The starting design is a nanobody modelled against the helical face of a bacterial ribosomal subunit interface protein.

Target sequence: MNISFTSRHFDASENLKEFSKGSVEKLEHFYDRIVSCDIVLEPTSDPKYPQKAELILKVPRKVIAVNEKAESYEKAISVAVDVATRQLKRYKQKLQEVH

Starting nanobody: EVQLVESGGGVVQPGGSLRLSCAASGFKAFINVMYWYRQAAGIERELIASINVFGEADYVKSVKGRFTISRDNSENTMYLQMNSLRAEDTGLYYCAYGLYLLAFSLSDAADPIVYWGQGTLVTVSS

Structure prediction before any mutation:
């Protein structure tokens, strides 16, 4: 799986980059045919949830996009990865049901 | 490739204490939720405690206040400190590695567990 990382309107620390990539690498554990994942972090105008994470997953027949905001980028990424995990499980089930 | 090995089980008197350990290899345990389950004879395996990557713990009511889950991400090791042990705490204790990063998402019907340890026996008897 190819992973790209983008931070918009701020400079991400190396720890945040490593946490983001490590969290996304977990998705290969649940489905090994993911082509790529783009990680996009950016601030929001919401003072309660000021930090947003977007995951864009490419799988053989579909693009799965997940957006989450939270009090921190690490929390937003963690929620986004868990949501993506659920969508990958549903995608995998759907492929198995066809035949 | 992922292996979970429990240790620290044994025989203890009511009111006593034990500390269980779960050593994880083959992955970065700090990335996922880890769990303690237990199984008494004739009963289904039950979740008793969980801990997420941020160190946030959750407990079932029967052990809350007596048991403490913790993790050392630098050593890929999870612990269960069991105090004020009772006869009903007797059983086989398992560590487990979950699907998710966060414990609060366990209310879904999806199976959160990917790997299980072999179990360590705890016997509370006088």
């Amino acid at each position: 799986m190819n992973i790209s990382f983008t931070s918009r309107h701020f400079d991400a620390s190396e720890n945040l980059k490593e946490f983001s990539k490590g969290s996304v690498e977990k998705l290969e554990h649940f489905y090994d045919r993911i082509v790529s994942c783009d990680i996009v972090l950016e601030p929001t105008s919401d003072p309660k949830y000021p930090q947003k994470a977007e995951l864009i997953l490419k799988v053989p027949r579909k693009v799965i996009a997940v957006n989450e905001k939270a009090e921190s980028y690490e929390k937003a990424i963690s929620v986004a990865v868990d949501v993506a995990t659920r969508q990958l499980k549903r995608y995998k089930q759907k492929l198995q049901e066809v035949h | 490739e992922v292996q979970l090995v429990e240790s620290g089980g044994g025989v203890v008197q009511p009111g006593g204490s034990l500390r269980l350990s779960c050593a994880a290899s083959g992955f970065k345990a700090f990335i996922n939720v880890m769990y303690w389950y237990r199984q008494a004879a004739g009963i289904e395996r039950e979740l008793i405690a969980s801990i997420n990557v941020f160190g946030e713990a959750d407990y079932v009511k029967s052990v809350k206040g007596r048991f403490t889950i913790s993790r050392d991400n630098s050593e890929n090791t999870m612990y269960l400190q069991m105090n004020s042990l009772r006869a009903e705490d007797t059983g086989l204790y398992y560590c487990a590695y979950g699907l998710y990063l966060l414990a609060f998402s366990l209310s879904d019907a999806a199976d959160p567990i990917v790997y299980w340890g072999q179990g360590t026996l705890v016997t509370v008897s006088s």

The structures here are computed rather than measured, so every effect on binding is a prediction. Residues are numbered sequentially along each chain, not by an antibody scheme.

The binder's third loop, CDR3, supplies most of the interface. Its Leu99 rests on target Phe30 and makes a backbone hydrogen bond to target Lys26, while its Tyr100 lies across target Asp82, Thr85 and Arg86. Binder Leu101 and Leu102 sit against the surface around target Ser78, and both hydrogen-bond through the backbone to target Asp82. From CDR2, Phe54 meets target Phe19, Glu74, Lys75 and Ser78, and Glu56 forms a salt bridge with that lysine. From CDR1, Asn32 leans on target Lys26.

Each mutant is compared with the parent sequence, meaning the best design so far.

## Mutant 1: position 114

When Val114 to Leu is introduced into the parent sequence, predicted binding declines sharply. This CDR3 valine has no lasting contact with the target, yet with leucine the binder can no longer be placed reliably. The contacts do not explain why so small an edit costs so much. Valine stays.

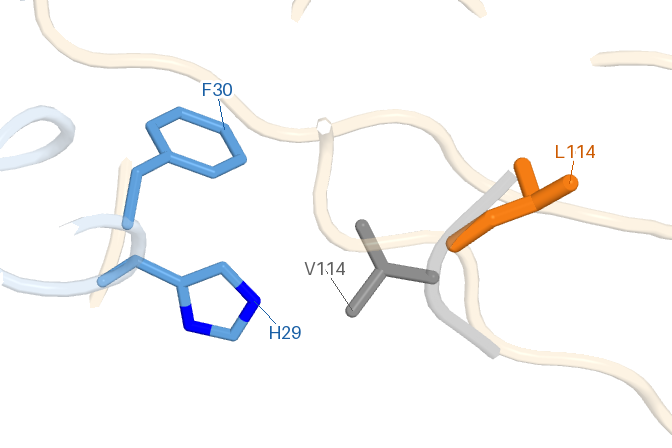
Val114 to Leu, overlaid on the parent's pose near target His29 and Phe30, with the old side chain gray, the new one orange and target residues blue. The close-ups each come from a single predicted structure, whose polar contacts are dashed; the text follows the consensus of the predictions, so the two can differ.

## Mutant 2: position 101

Following Leu101 to Tyr, computed affinity decreases. The leucine fits among target Lys26, Ser78 and Val81, whereas the tyrosine mutant has no dependable pose. A rigid ring tipped with a hydroxyl may be awkward in that space, and the edit is dropped.

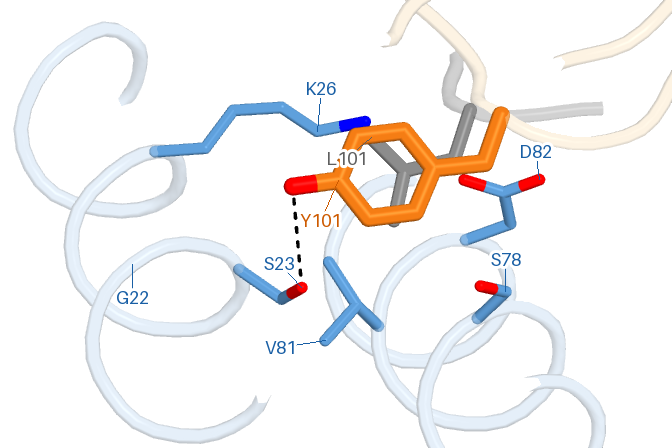
Leu101 to Tyr among target Lys26, Ser78, Val81 and Asp82.

## Mutant 3: position 104

The model suggests that Phe104 to Pro leaves affinity higher than before. Neither residue holds a steady contact with the target, so the gain has no direct explanation. Proline restricts the backbone and might help shape CDR3 just beyond its contacting stretch. Pro104 is carried forward.

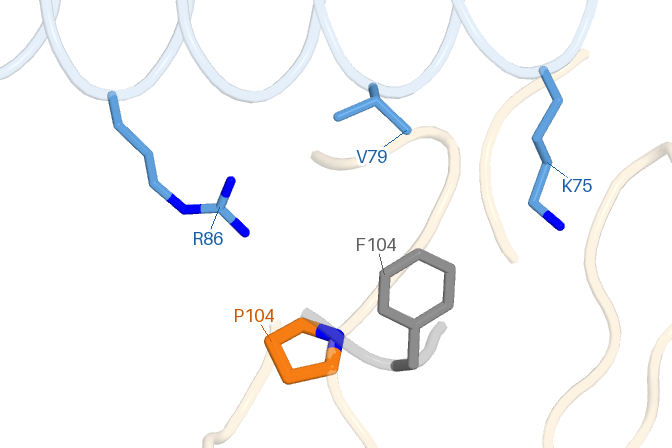
Phe104 to Pro, with target Lys75, Val79 and Arg86.

## Mutant 4: position 100

For predicted binding, Tyr100 to Gly is strongly detrimental. The ring covers target Asp82, Thr85 and Arg86, and without it the binder's placement is uncertain. Glycine removes that packing surface and loosens the backbone, either of which could account for the loss. The parent sequence stands.

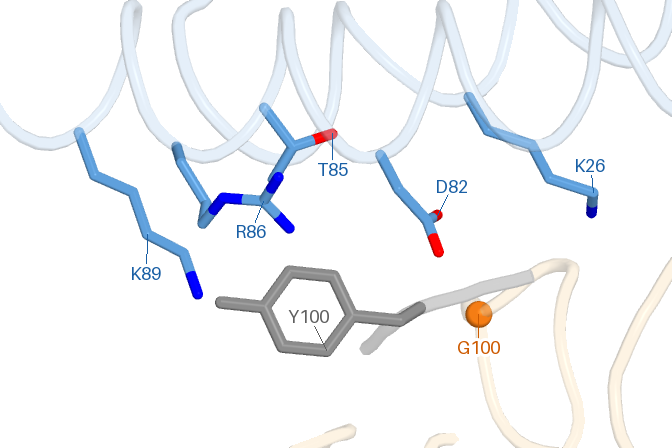
Tyr100 to Gly beside target Asp82, Thr85 and Arg86.

## Mutant 5: positions 28, 101 and 102

The computed verdict on Lys28 to Gly, Leu101 to Phe and Leu102 to Asn is much weaker binding, so none is kept. Binder Lys28 gives up only a glancing contact with target Glu25, and Phe101 retains leucine's partners while adding target Ser23. Binder Asn102 trades packing against target Lys75, Ser78 and Val79 for a hydrogen bond to the serine. That lost nonpolar cover is a plausible cause, though the edits are not separated.

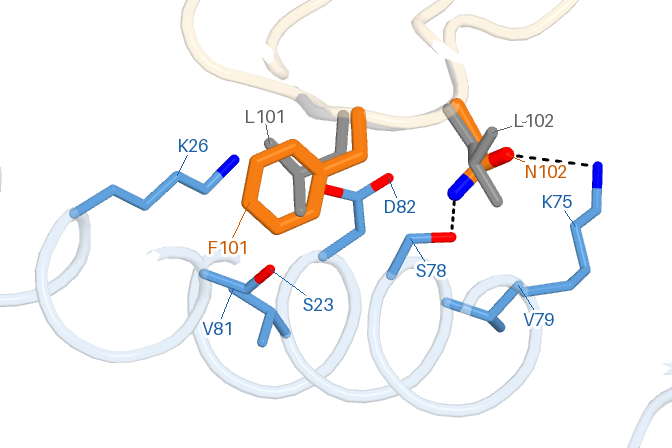
Leu101 to Phe and Leu102 to Asn, with target Ser23, Lys75, Ser78 and Val79.

## Mutant 6: positions 101, 112 and 114

Once Leu101 to Met, Pro112 to Asp and Val114 to Glu are in the sequence, affinity is expected to be higher. The longer, flexible methionine keeps leucine's contacts and also reaches target Phe19 and Ser23. Binder Asp112 forms a salt bridge with target Lys89, which proline only grazes, and binder Glu114 gains a hydrogen bond to target His29. In CDR1, Ile31 and Asn32 also gain contacts with target Lys26. Any of these could contribute, and all three edits join the parent sequence.

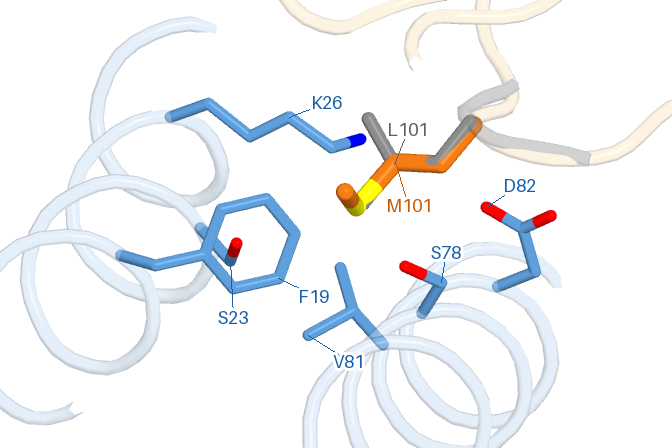
Leu101 to Met among target Phe19, Ser23, Lys26, Ser78 and Val81.

## Mutant 7: positions 31, 101 and 102

When Ile31 to Thr, Met101 to Pro and Leu102 to Met enter the parent sequence, modelled binding falls steeply and no reliable pose emerges. In the parent, Ile31 touches target Ser23 and Lys26, while residues 101 and 102 both bond through the backbone to target Asp82. Proline lacks an amide hydrogen and may disrupt that arrangement, although the other edits could share the blame. All are discarded.

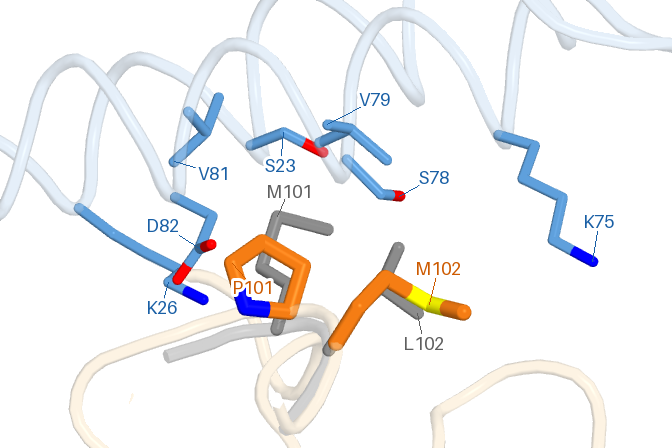
Met101 to Pro and Leu102 to Met, with target Ser78, Val79, Val81 and Asp82.

## Mutant 8: positions 99, 112 and 114

Following Leu99 to Ile, Asp112 to Asn and Glu114 to Thr, predicted affinity is roughly maintained. Binder Ile99 keeps the backbone bond to target Lys26 and still meets Lys89, but loses Phe30 and Thr85. The salt bridge to target Lys89 and the hydrogen bond to target His29 also disappear, which suggests that neither is essential. With no gain, the parent sequence stays.

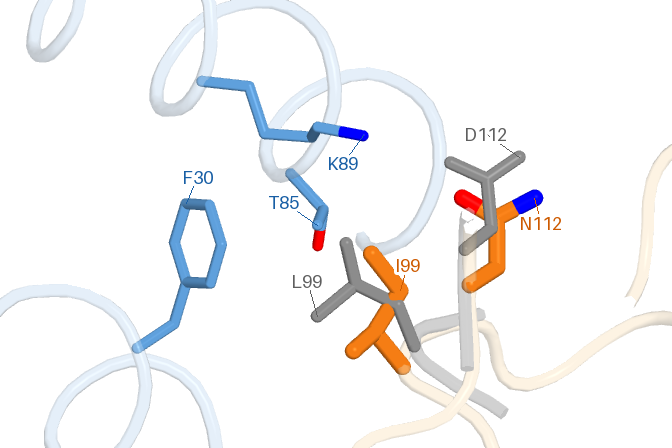
Leu99 to Ile and Asp112 to Asn near target Phe30, Thr85 and Lys89.

## Mutant 9: positions 54, 104 and 115

The model suggests that Phe54 to Tyr, Pro104 to Gln and Tyr115 to Ser leave affinity far lower, with the pose unresolved. The edits add a hydroxyl to a ring lying against target Phe19 and Lys75, remove the helpful proline, and take away a tyrosine that rests on and hydrogen-bonds to target His29. Their separate costs are unknown, and none is retained.

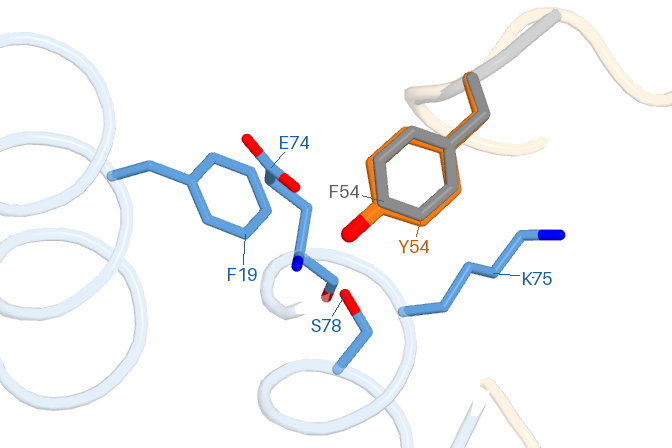
Phe54 to Tyr, overlaid on the parent's pose by target Phe19, Glu74, Lys75 and Ser78.

## Mutant 10: positions 100, 112 and 114

For modelled binding, the combination of Tyr100 to Glu, Asp112 to His and Glu114 to Thr is very detrimental, and it is set aside. No convincing complex forms. Mutant 8 tolerates Thr114 and the loss of the Asp112 salt bridge, so suspicion falls on Glu100, which would replace a ring with a negative charge beside target Asp82. Binder His112 may also contribute.

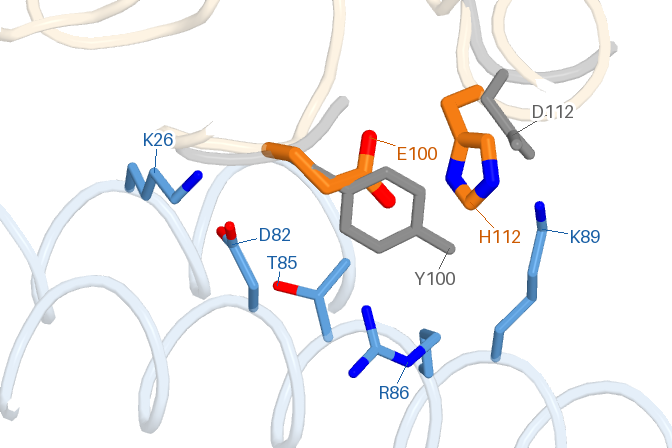
Tyr100 to Glu and Asp112 to His, with target Asp82, Arg86 and Lys89.

## Mutant 11: positions 54, 100 and 115

The predicted verdict on Phe54 to His, Tyr100 to Asn and Tyr115 to Arg is far poorer binding, with no trustworthy placement. The parent's rings lie on target Phe19, Arg86 and His29, respectively, among other residues. Every replacement is more polar, so the binder probably loses packing at several sites at once. The parent sequence is unchanged.

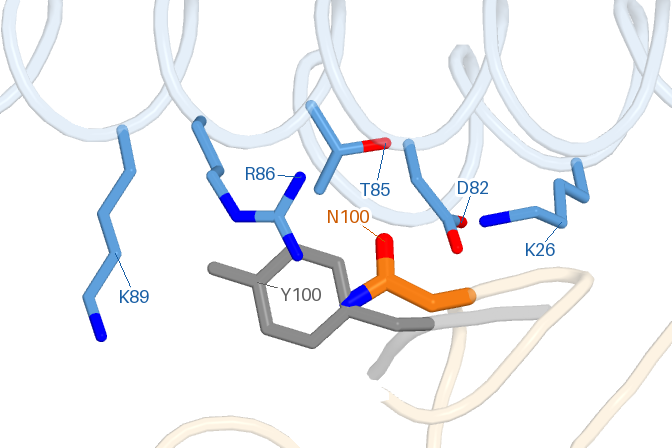
Tyr100 to Asn, overlaid on the parent's pose by target Asp82, Thr85 and Arg86.

## Mutant 12: positions 29, 100 and 115

Once Ala29 to Arg, Tyr100 to Phe and Tyr115 to Leu are in place, expected affinity is about the same. Binder Phe100 keeps tyrosine's partners, so the hydroxyl appears dispensable. Binder Arg29 reaches target Glu18 and Gly22, and new contacts form elsewhere with target Leu27 and Lys89. In exchange, binder residues 115, 32 and 56 let go of target His29, Lys26 and Lys75, respectively. Gains and losses may cancel, and the edits are not adopted.

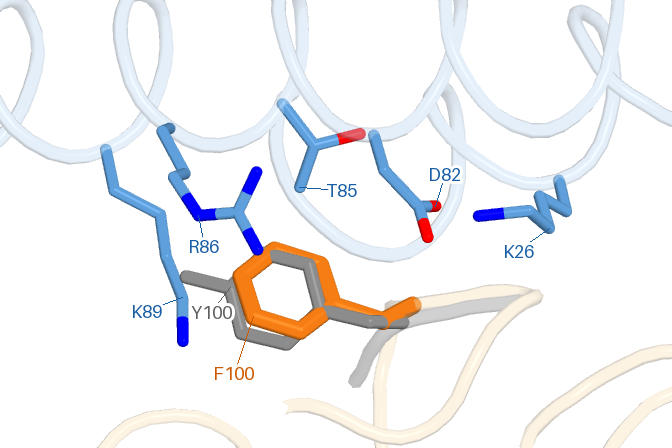
Tyr100 to Phe beside target Asp82, Thr85 and Arg86.

## Mutant 13: positions 100, 101 and 114

When Tyr100 to Asp, Met101 to Trp and Glu114 to Ser are introduced, computed binding declines severely and the pose is indeterminate. Aspartate would face the like charge of target Asp82, and tryptophan may be too bulky for methionine's place between target Lys26 and Val81. Serine may also fall short of target His29. None goes forward.

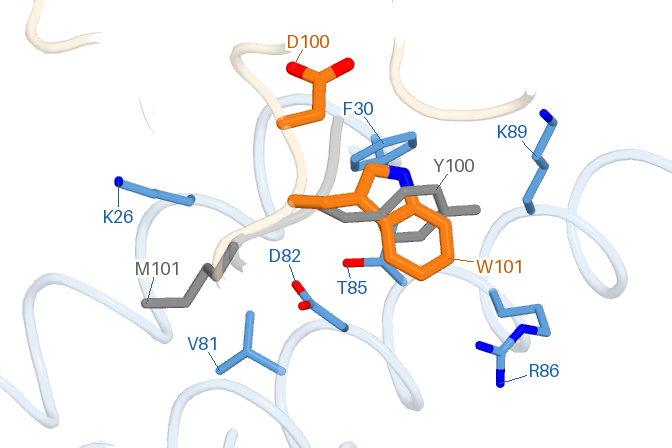
Met101 to Trp and Tyr100 to Asp, with target Lys26, Val81, Asp82 and Arg86.

## Mutant 14: positions 31, 100 and 115

Following Ile31 to Val, Tyr100 to Phe and Tyr115 to Asn, predicted affinity increases, and this becomes the parent sequence. Binder Val31 keeps target Lys26 and exchanges Ser23 for the nonpolar Phe19. Binder Phe100 sits as tyrosine does, and Leu99 gains target Leu27. As in mutant 12, binder residues 115, 32 and 56 lose their contacts. That mutant also carries Phe100 without a net gain, making Val31 an appealing explanation, but no mutant isolates it.

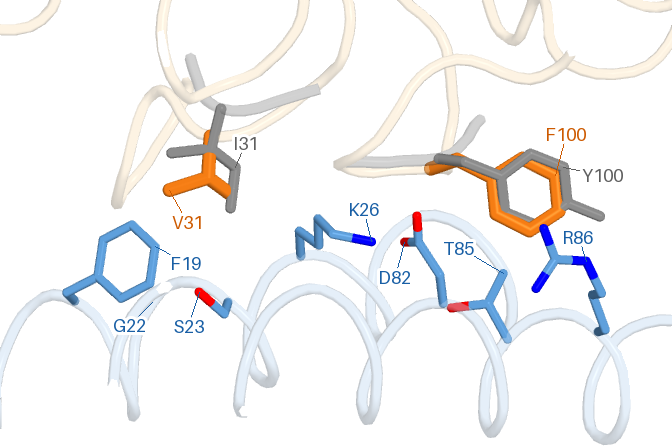
Tyr100 to Phe and Ile31 to Val, with target Phe19, Lys26, Asp82 and Arg86.

## Mutant 15: position 31

The model suggests that Val31 to Asp leaves affinity much lower than before. Packing against target Phe19 and Lys26 gives way to a backbone hydrogen bond to the lysine. Binder Ala29, Val53 and Leu99 also lose target Gly22, Phe19 and Leu27, respectively. A new hydrogen bond from binder Asn32 and a salt bridge from binder Glu114 do not compensate, so this patch seems to need nonpolar contact. Valine stays.

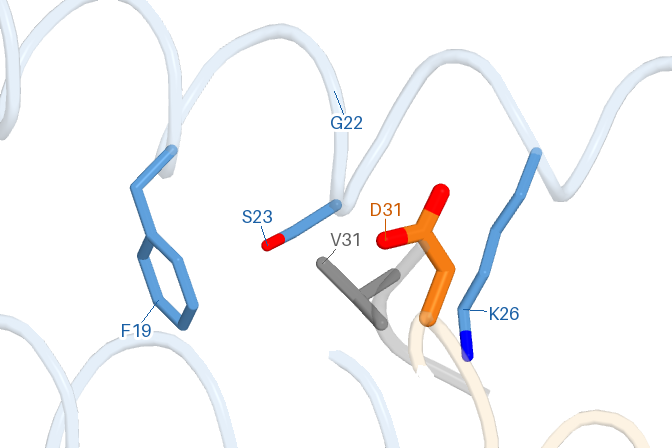
Val31 to Asp near target Phe19, Gly22, Ser23 and Lys26.

## Mutant 16: positions 53, 54 and 101

For computed binding, Val53 to Tyr, Phe54 to Leu and Met101 to Ser are together highly detrimental, leaving no well-defined pose. All three parent residues touch target Phe19. Enlarging one while shrinking the others probably spoils the hydrophobic cluster around that ring. The edits are dropped.

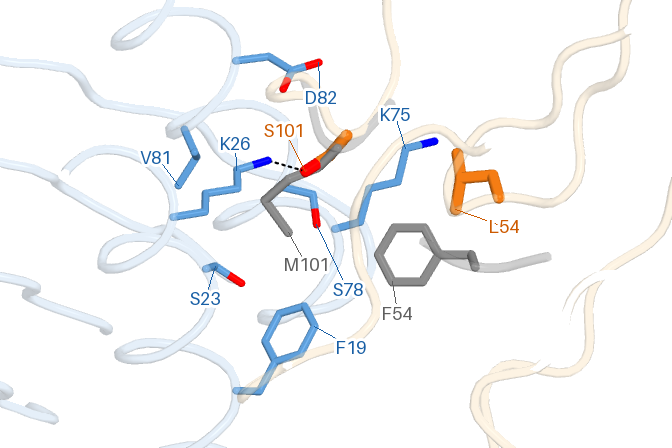
Met101 to Ser and Phe54 to Leu, with target Phe19, Lys75, Ser78 and Val81.

## Mutant 17: positions 29, 31 and 100

The modelled verdict on Ala29 to Ser, Val31 to Ile and Phe100 to Tyr is weaker binding. Serine only brushes target Gly22, where alanine sits closely, and isoleucine meets target Ser23 in place of Phe19. Tyrosine has the same partners as phenylalanine, so a poorer CDR1 fit is a reasonable, unproven explanation. The parent sequence holds.

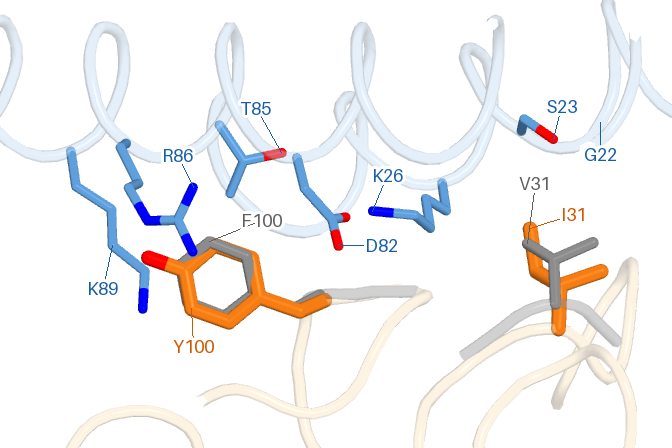
Phe100 to Tyr and Val31 to Ile, with target Ser23, Lys26, Asp82 and Arg86.

## Mutant 18: position 114

Once Glu114 to Asp is in the sequence, affinity is predicted to be lower. The charge is preserved, but the shorter side chain loses a faint contact with target Phe30, and binder Leu99 loses target Lys89. The cost may therefore be indirect, through how CDR3 sits. Glutamate is kept.

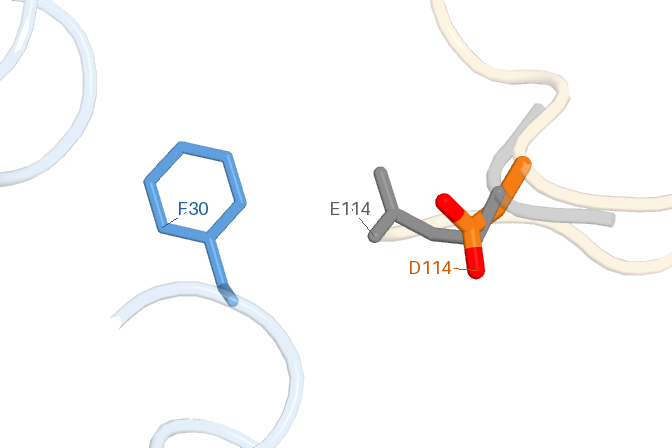
Glu114 to Asp near target Phe30.

## Mutant 19: positions 28, 31 and 99

When Lys28 to Tyr, Val31 to Glu and Leu99 to Glu are introduced, predicted binding drops greatly. Binder Tyr28 loses only marginal contacts, but Glu31 leaves target Phe19 and scarcely reaches Lys26. Binder Glu99 gains a salt bridge to target Lys89 while losing Leu27, Thr85 and the backbone bond to Lys26. Elsewhere, polar links appear as binder Ala29 and Val53 disengage. As in mutant 15, trading packing for charge seems costly, and the parent sequence remains.

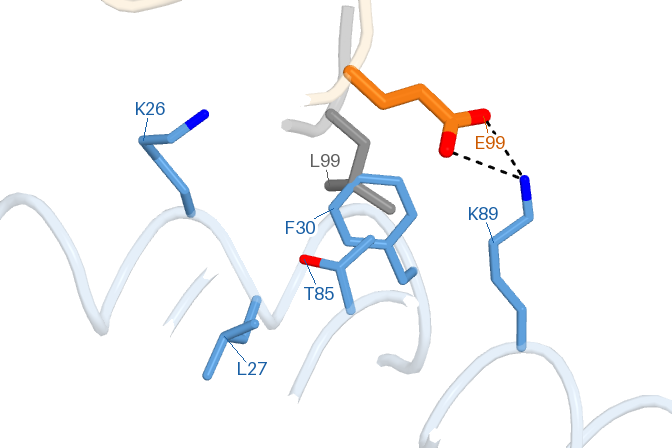
Leu99 to Glu among target Lys26, Leu27, Phe30, Thr85 and Lys89.

## The resulting design

Mutant 14 is the best overall, with a confidently modelled interface and far better predicted binding than the start. It carries Ile31 to Val, Tyr100 to Phe, Leu101 to Met, Phe104 to Pro, Pro112 to Asp, Val114 to Glu and Tyr115 to Asn.

Final nanobody: EVQLVESGGGVVQPGGSLRLSCAASGFKAFVNVMYWYRQAAGIERELIASINVFGEADYVKSVKGRFTISRDNSENTMYLQMNSLRAEDTGLYYCAYGLFMLAPSLSDAADDIENWGQGTLVTVSS

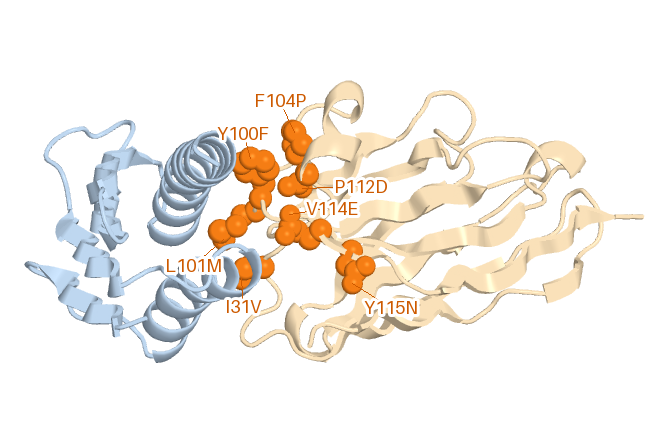
The final complex, with the target pale blue, the binder pale orange and side chains that differ from the start as orange spheres.

The predictions favor a binder that lays nonpolar side chains along the target's helices, with CDR3 residues 99 to 102 held by backbone hydrogen bonds to target Lys26 and Asp82. That stretch does best with an aliphatic residue at 99, an aromatic ring at 100, flexible methionine at 101 and leucine at 102. Binder Val31, Val53 and Phe54 join Met101 around target Phe19. Proline is favored at binder position 104, and position 114 is sensitive despite making little contact.

The predictions argue against removing the ring at binder position 100, placing tyrosine at 101 or putting an acid at 31. Less directly, they disfavor an acid at 99 and polar replacements at 54 or 102. In these models, extra salt bridges and hydrogen bonds do not make up for lost packing at the center of the interface.